# Fitting a minibinder to a bacterial YhcG N-terminal domain

The binder covers a mixed surface of helices and loops on a bacterial YhcG N-terminal domain-containing protein. Exposed hydrophobic side chains lie beside a glycine-containing loop and a polar patch bearing arginines. The binder is an 88-residue, three-helix miniprotein. Every structure and binding effect here is computed, not measured.

Target sequence: MQIQRQNLYTKVIELLNQARQNVTQTINNAMATAYFEIGRMIIEEEQQGKERAEYGKQILNELSERLVVELGKGFSKRNLEQMRQFYLTYSIAQTVSAQFKLTWSHYLKLMRIKDLNERNFYEIEALKNNWSLRELQRQYDSALYTRLTLSKNKKEILSRCM

Starting binder: SDDDDEQLAAAARNALDMFERAIDDYDEALAAGASSSDLEDIMNDLAWYEWYLRGLFRDRGDRLSASDLRRYRRLAAEYKRRERELYQ

Co-folded model of the target and the binder:
């Protein structure tokens, strides 16, 4: 009886924490969706001038100069190049209903992972376990995906590679 | 209405929490010896949260608490100090 009330209390606290996490994920989704669309706009503008590599650099330089004034140094040319890469990396799997639930910094780390199955694994684990940036880096550095891929008990993950 | 004000306050508080967490992420990465490009990547989060909060307080500040505004000003100053140090 006291144990069951304690279980109810724990379940209620978990529910309230989930509700807070959903608000956080909504804010993350708005940010990452905007950056995905900025990346798309950059790519589409480059395709209009596709035979002139300097045109792409000029677009990013001009856009960065305006955005830094309005938004700060974090919206540099480097960040715009990362938004461009974000679109390229995630557009293959994206639909209108797709959502980005991690922070921008998480996606910046994930984009460094070249293998699609490995990148998806770390994205899913980071979201499921609410990994900080440090925890994501630590799990990647410890080769968690490779260790699990070599285990017999992870045929679900291995089937995505086959 | 009271519901709209509560939703606005919740959004502001959540964004302030995320801003503070991103500042902590920056400090943790710096202490761990992260490269300047890794630190710049975290600075991108800081820039976005500050821009979002700046707009929120500019457009809806009359409906937000004075303590949340002071918290925003403190965190924004902490962000700008780190930005100066990184790009110095």
């Amino acid at each position: 009886m006291q144990i069951q009330r304690q279980n109810l209390y724990t379940k209620v606290i978990e529910l309230l924490n989930q509700a807070r996490q959903n608000v956080t994920q909504t804010i993350n989704n708005a940010m990452a969706t905007a950056y995905f669309e900025i990346g798309r706009m950059i790519i589409e503008e480059e395709q209009q001038g596709k035979e002139r590599a300097e045109y792409g650099k000029q677009i990013l330089n001009e856009l960065s100069e305006r955005l830094v004034v309005e938004l700060g140094k974090g919206f540099s040319k480097r960040n715009l190049e990362q938004m461009r890469q974000f679109y390229l990396t995630y557009s293959i799997a994206q639909t209108v209903s797709a959502q980005f639930k991690l922070t921008w910094s998480h996606y910046l780390k994930l984009m460094r992972i070249k293998d699609l199955n490995e990148r998806n694994f770390y994205e899913i684990e980071a979201l499921k376990n609410n990994w900080s940036l440090r925890e994501l880096q630590r799990q990647y550095d410890s080769a968690l995906y490779t260790r699990l891929t070599l285990s017999k008990n992870k045929k679900e993950i291995l089937s995505r590679c086959m | 209405s009271d519901d709209d004000d509560e939703q606005l306050a919740a959004a502001a508080r959540n964004a302030l929490d995320m801003f503070e967490r991103a500042i902590d992420d920056y400090d943790e990465a710096l202490a761990a010896g992260a490269s300047s490009s890794d630190l710049e990547d975290i600075m991108n989060d800081l820039a976005w949260y500050e821009w979002y909060l700046r707009g929120l307080f500019r457009d809806r500040g009359d409906r937000l608490s004075a303590s949340d505004l002071r918290r925003y000003r403190r965190l924004a100053a902490e962000y700008k100090r780190r930005e100066r140090e990184l790009y110095q």

Each candidate is built from the running best and compared with it. Substitutions are always in the binder.

## D25I and D45T

Problem: D25 in helix 1 rests against target L133, and D45 in helix 2 hydrogen-bonds to the backbone and side chain of target S105. Is this variant predicted to be affinity-enhancing, affinity-reducing or neutral?

Solution: Strongly affinity-reducing, in the prediction. No reliable bound arrangement emerges, so the new contacts are unknown. Threonine may be too short to replace aspartate at S105, but either substitution could be responsible. The starting design remains the running best.

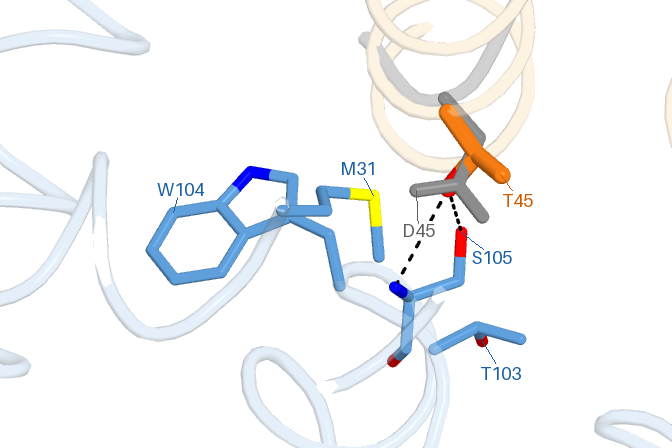
D45T near target M31, W104 and S105, with the old side chain gray, the new one orange and target residues blue. Each close-up shows one of several predicted models, with close polar atoms joined by dashes; the discussion ignores those that don't recur across predictions.

## N14Q, A29E, W48F and L56N

Problem: N14 touches target V23, and W48 lies against target M31 and Y35. A29 and L56 have no lasting partners. Would I regret ordering this candidate?

Solution: No, predicted binding improves, and it becomes the running best. Q14 reaches target R20, V23, T24 and I27, hydrogen-bonding to T24. F48 keeps M31, E29 grazes target R134, and N56 stays unengaged. Glutamine's extra reach plausibly helps, though its contribution is not isolated.

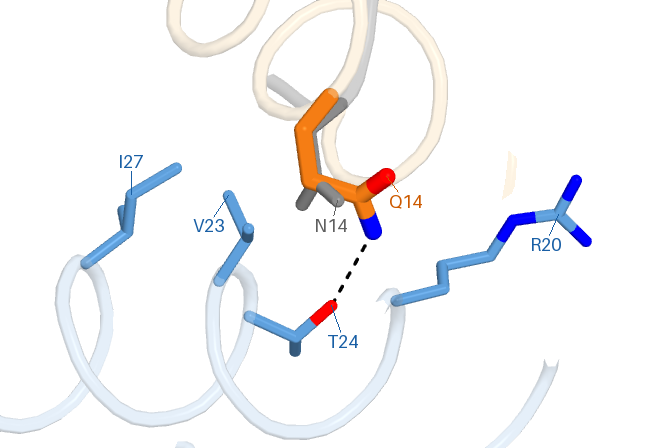
N14Q beside target R20, V23, T24 and I27.

## S37D and N44Y

Problem: In helix 2, S37 meets target R78 and makes a backbone hydrogen bond with it. N44 hydrogen-bonds to target N79 and touches W104. Is predicted binding tightened or loosened?

Solution: Greatly tightened, by the look of it, and both substitutions carry forward. D37 adds a salt bridge to R78. Y44 lies against target G74 and N79 and hydrogen-bonds to S76 and R78. Acid complements arginine, and a flat ring can approach glycine closely, so either or both may explain the gain.

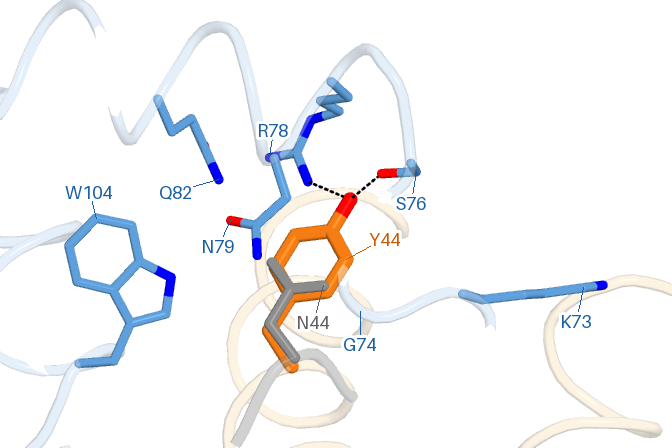
N44Y among target G74, S76, R78 and N79.

## E29Q, D41Q, Y44S and D45Y

Problem: E29 grazes target R134. D41 forms salt bridges with target R78 and R112, Y44 covers the G74 loop, and D45 bonds to S105. Does the model suggest these substitutions favour binding or disfavour it?

Solution: They strongly disfavour predicted binding, so the running best stands. Q29 disengages, and Q41 trades its salt bridges for a hydrogen bond to R112. S44 finds target Y35 and W104 but leaves G74, S76 and R78. Y45 touches S105 without hydrogen bonds. The combined loss of polar anchors is a likely cause.

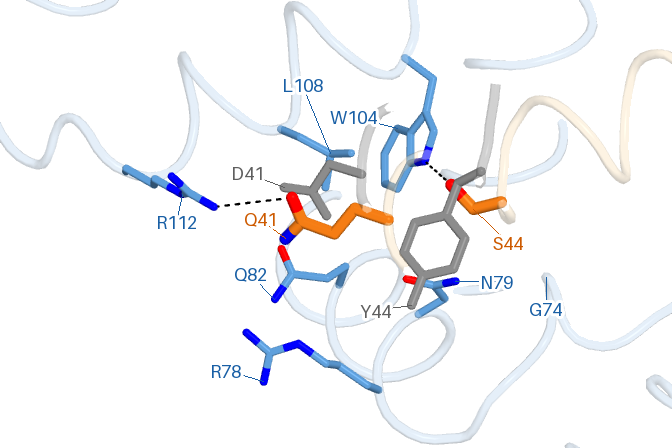
Y44S and D41Q near target G74, R78, N79, W104 and R112.

## E28S and D37E

Problem: E28 brushes target R134, while D37 forms a salt bridge with target R78. Classify the predicted effect as affinity-enhancing, affinity-reducing or neutral.

Solution: Neutral in the prediction, and neither substitution is kept. S28 hydrogen-bonds to R134, while E37 stays against R78 but loses the salt bridge. These changes may cancel, or both may matter little.

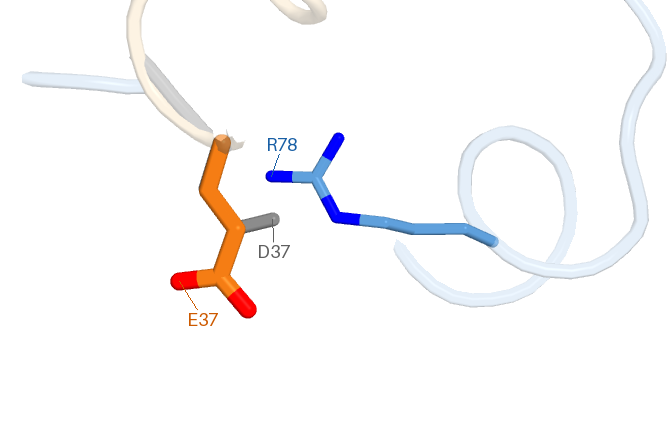
D37E beside target R78.

## D25M, D41H, F48E and W51Y

Problem: D25 skims target L133, and D41 pairs with R78 and R112. In helix 2, F48 touches target M31 and W51 touches L71. Would I regret ordering this one?

Solution: Probably; predicted binding gets worse, and it is set aside. M25 settles against L133 and Y51 keeps L71. H41 touches target S105 and L108 but loses the salt bridges. E48 hydrogen-bonds to target Y35 but places a charge against hydrophobic M31, one plausible cost among several.

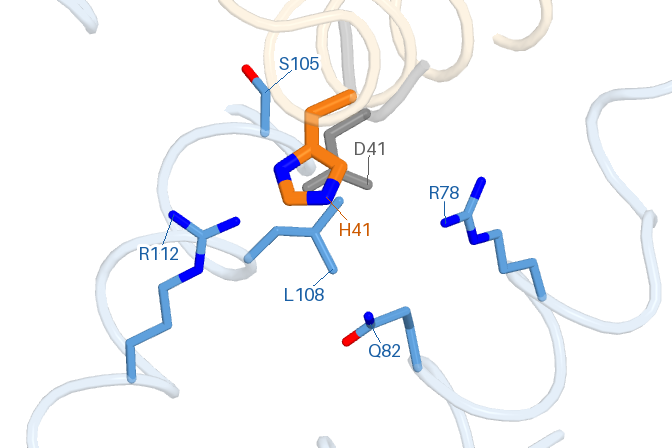
D41H near target R78, S105, L108 and R112.

## M18K, D41Q, F48Y and Y87F

Problem: M18 in helix 1 touches target T24 and I27. D41 pairs with the arginines, F48 meets M31, and Y87 in helix 3 rests on target K73. Does the modelled grip tighten or loosen?

Solution: Seemingly neither, so the running best is unchanged. K18 keeps I27, F87 only grazes K73, and Q41 retains just L108. Y48 spreads across target I27, M31 and Y35. Either that broader contact compensates, or the D41 salt bridges matter less than they appear to.

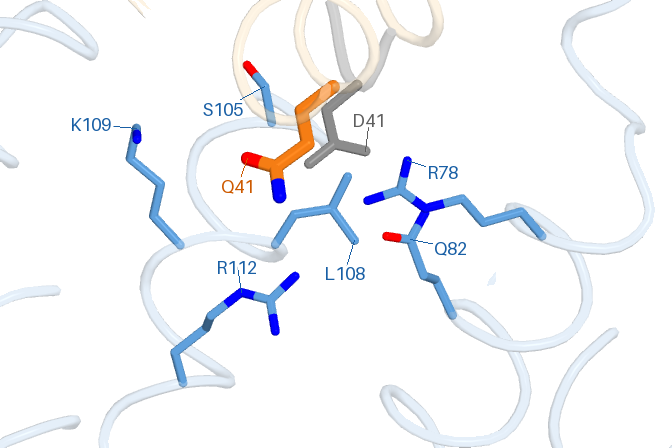
D41Q near target R78, Q82, L108 and R112.

## M18E

Problem: M18 offers a nonpolar side chain to target T24 and I27. Is glutamate expected to favour binding or disfavour it?

Solution: It favours predicted binding and joins the running best. E18 keeps I27 and hydrogen-bonds to target N28. Nearby, binder Q14 shifts to target T26 and the I27 backbone, and binder A11 meets V23. A polar tip probably suits this edge better than methionine does.

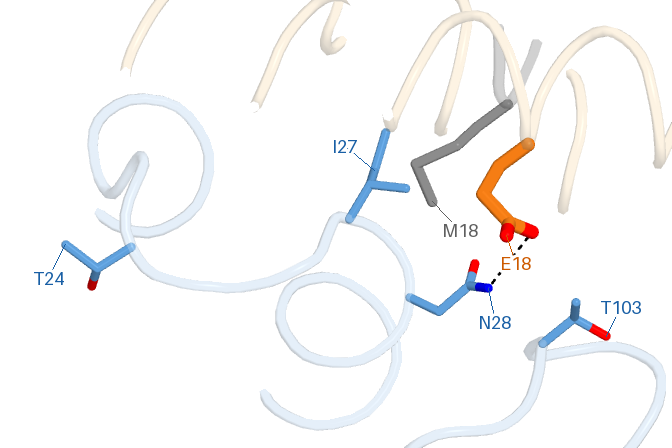
M18E beside target T24, I27 and N28.

## E18Q

Problem: E18 touches target I27 and hydrogen-bonds to N28. Is its uncharged counterpart predicted to enhance affinity, reduce it or be neutral?

Solution: Neutral, by prediction, and E18 stays. Q18 preserves the I27 contact and the N28 hydrogen bond, suggesting that negative charge is unnecessary here.

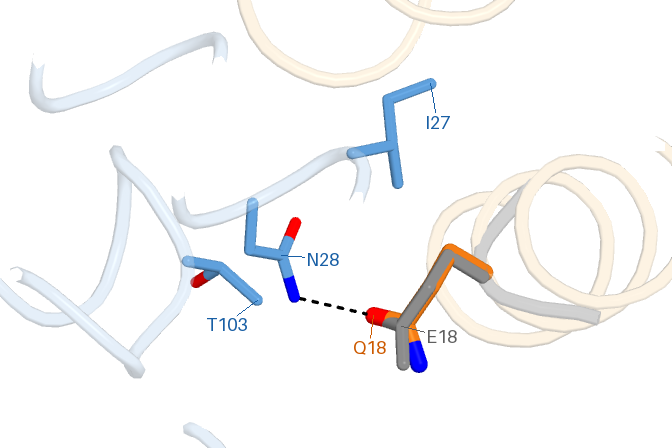
E18Q beside target I27 and N28.

## Q14N, D41N, Y52M and L86F

Problem: Q14 engages target T26 and the I27 backbone, and D41 pairs with the arginines. Y52 in helix 2 lies against target R20 and I27, while L86 has no regular partner. Is this an order I'd regret?

Solution: Probably; modelled binding weakens, and nothing is kept. N14 retreats to target V23, N41 hydrogen-bonds to R78 and Q82 without salt bridges, M52 merely brushes I27, and F86 remains unengaged. Thinner coverage around I27 may contribute, but the blame cannot be assigned.

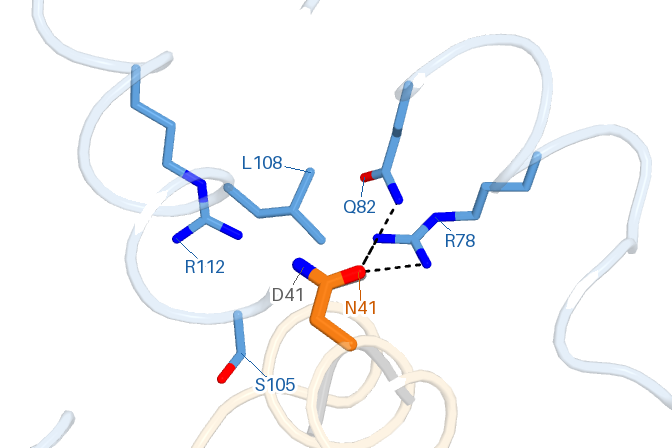
D41N near target R78, Q82, L108 and R112.

## D37S, Y44D, Y49F and N56L

Problem: D37 pairs with target R78, and Y44 covers the G74 loop. Y49 touches target I27, N28 and M31, hydrogen-bonding to N28, and N56 grazes R20. Is computed binding tightened or loosened?

Solution: Loosened, by the look of it, so the running best holds. S37 only skims R78, D44 keeps just N79, and F49 keeps just I27. L56 lightly touches R20 and V23. Binder E40 also loses its R78 salt bridge. Loosening around R78 and the missing tyrosine hydroxyls probably add up.

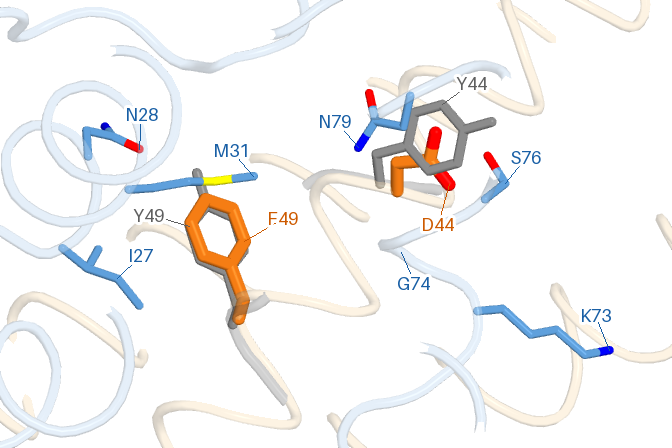
Y44D and Y49F near target I27, N28, G74, S76 and N79.

## E18H

Problem: E18 lies against target I27 and bonds to N28. Does histidine favour or disfavour predicted binding?

Solution: Neither, it seems, and E18 is retained. H18 keeps I27 without the N28 hydrogen bond. That bond alone therefore seems unable to explain glutamate's advantage over methionine, which the contacts leave unresolved.

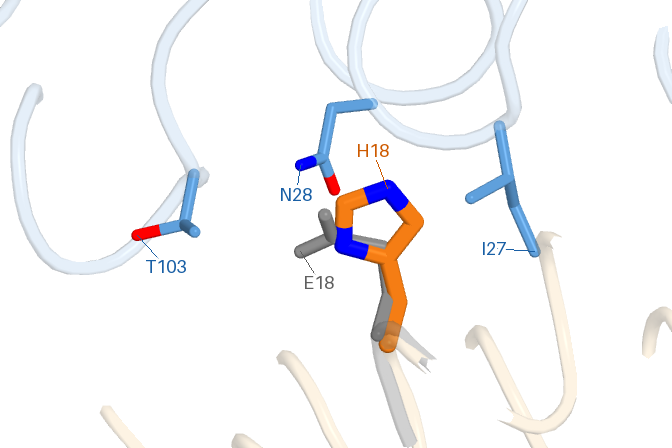
E18H beside target I27 and N28.

## Y52S

Problem: The Y52 ring lies against target R20 and I27. Would you classify serine here as affinity-enhancing, affinity-reducing or neutral in the model?

Solution: Affinity-reducing in the model, so Y52 stays. S52 hardly reaches either partner, and binder W51 loses its backbone hydrogen bond to R20. Serine keeps a hydroxyl, so the missing ring and its reach are the likely cause.

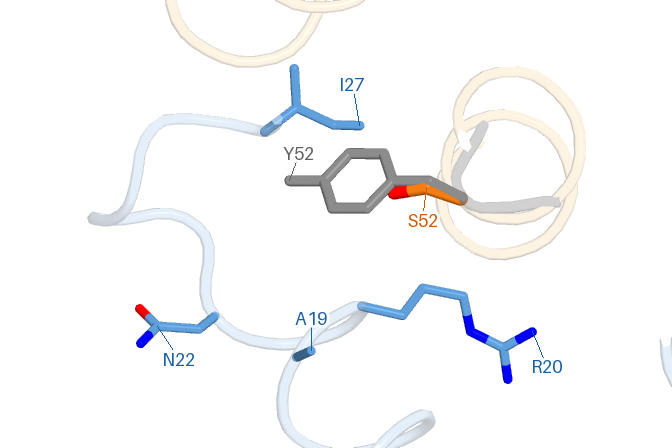
Y52S near target R20 and I27.

## D25N, D37A, F48A and Y52H

Problem: D25 brushes target S132 and L133, and D37 pairs with R78. F48 spans target I27, M31 and Y35, beside Y52 on R20 and I27. Would I regret this order?

Solution: Probably; predicted binding gets much worse, and the candidate is dropped. N25 disengages, A37 scarcely meets R78, A48 keeps only M31, and H52 keeps only I27. Shrinking neighbouring aromatic side chains while removing a salt bridge likely weakens both the hydrophobic and charged patches.

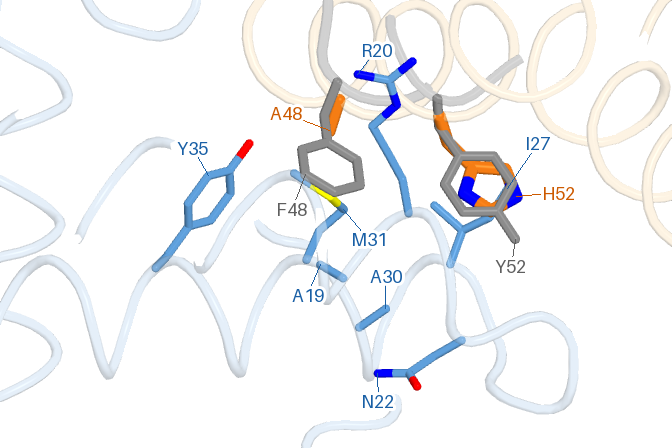
F48A and Y52H near target R20, I27, M31 and Y35.

## A11F

Problem: A11 in helix 1 touches target V23. With phenylalanine, is predicted binding tightened or loosened?

Solution: Loosened, by the look of it, so A11 remains. F11 reaches target V23, T26 and I27, but binder Q14 loses T26 and its I27 backbone bond, and binder A15 loses I27. The ring seems to displace its neighbours despite making more contact itself.

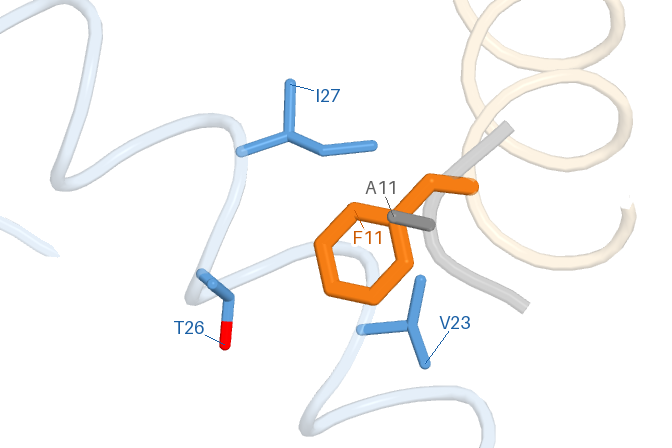
A11F beside target V23, T26 and I27.

## The resulting design

The best design overall is the M18E candidate, carrying N14Q, M18E, A29E, S37D, N44Y, W48F and L56N. Its predicted binding is far better than the starting design's, and its interface is modelled with confidence.

Final binder: SDDDDEQLAAAARQALDEFERAIDDYDEELAAGASSDDLEDIMYDLAFYEWYLRGNFRDRGDRLSASDLRRYRRLAAEYKRRERELYQ

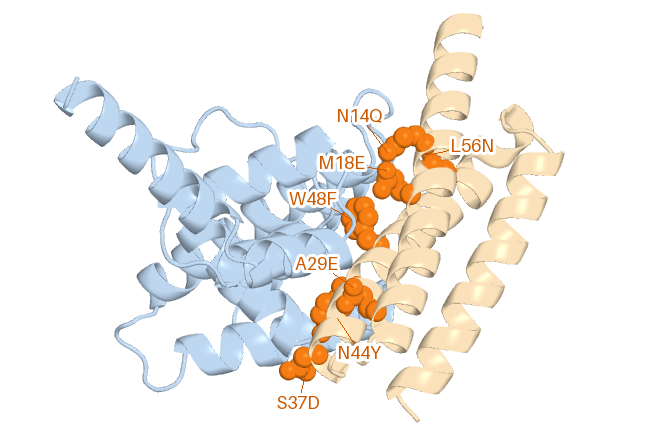
The final complex, with the target pale blue, the binder pale orange and side chains that differ from the start as orange spheres.

## What this target wants

The predictions favour aromatic coverage from binder helix 2: phenylalanine or perhaps tyrosine at 48 over target I27, M31 and Y35, Y49 beside N28, W51 against R20 and L71, and Y52 across R20 and I27. Y44 suits the G74 loop, offering both a ring and a hydrogen-bonding group.

Binder D37, D38, E40 and D41 complement target R78 and R112, while D45 bonds to the W104 and S105 backbone. Not every salt bridge appears essential, since some are lost in neutral candidates.

In helix 1, the predictions favour a small residue at 11, glutamine at 14, and glutamate, glutamine or histidine at 18. They argue against a bulky ring at 11 or serine at 52. Shrinking 44 or 48 and replacing D45 also look risky, although that evidence comes only from combined substitutions.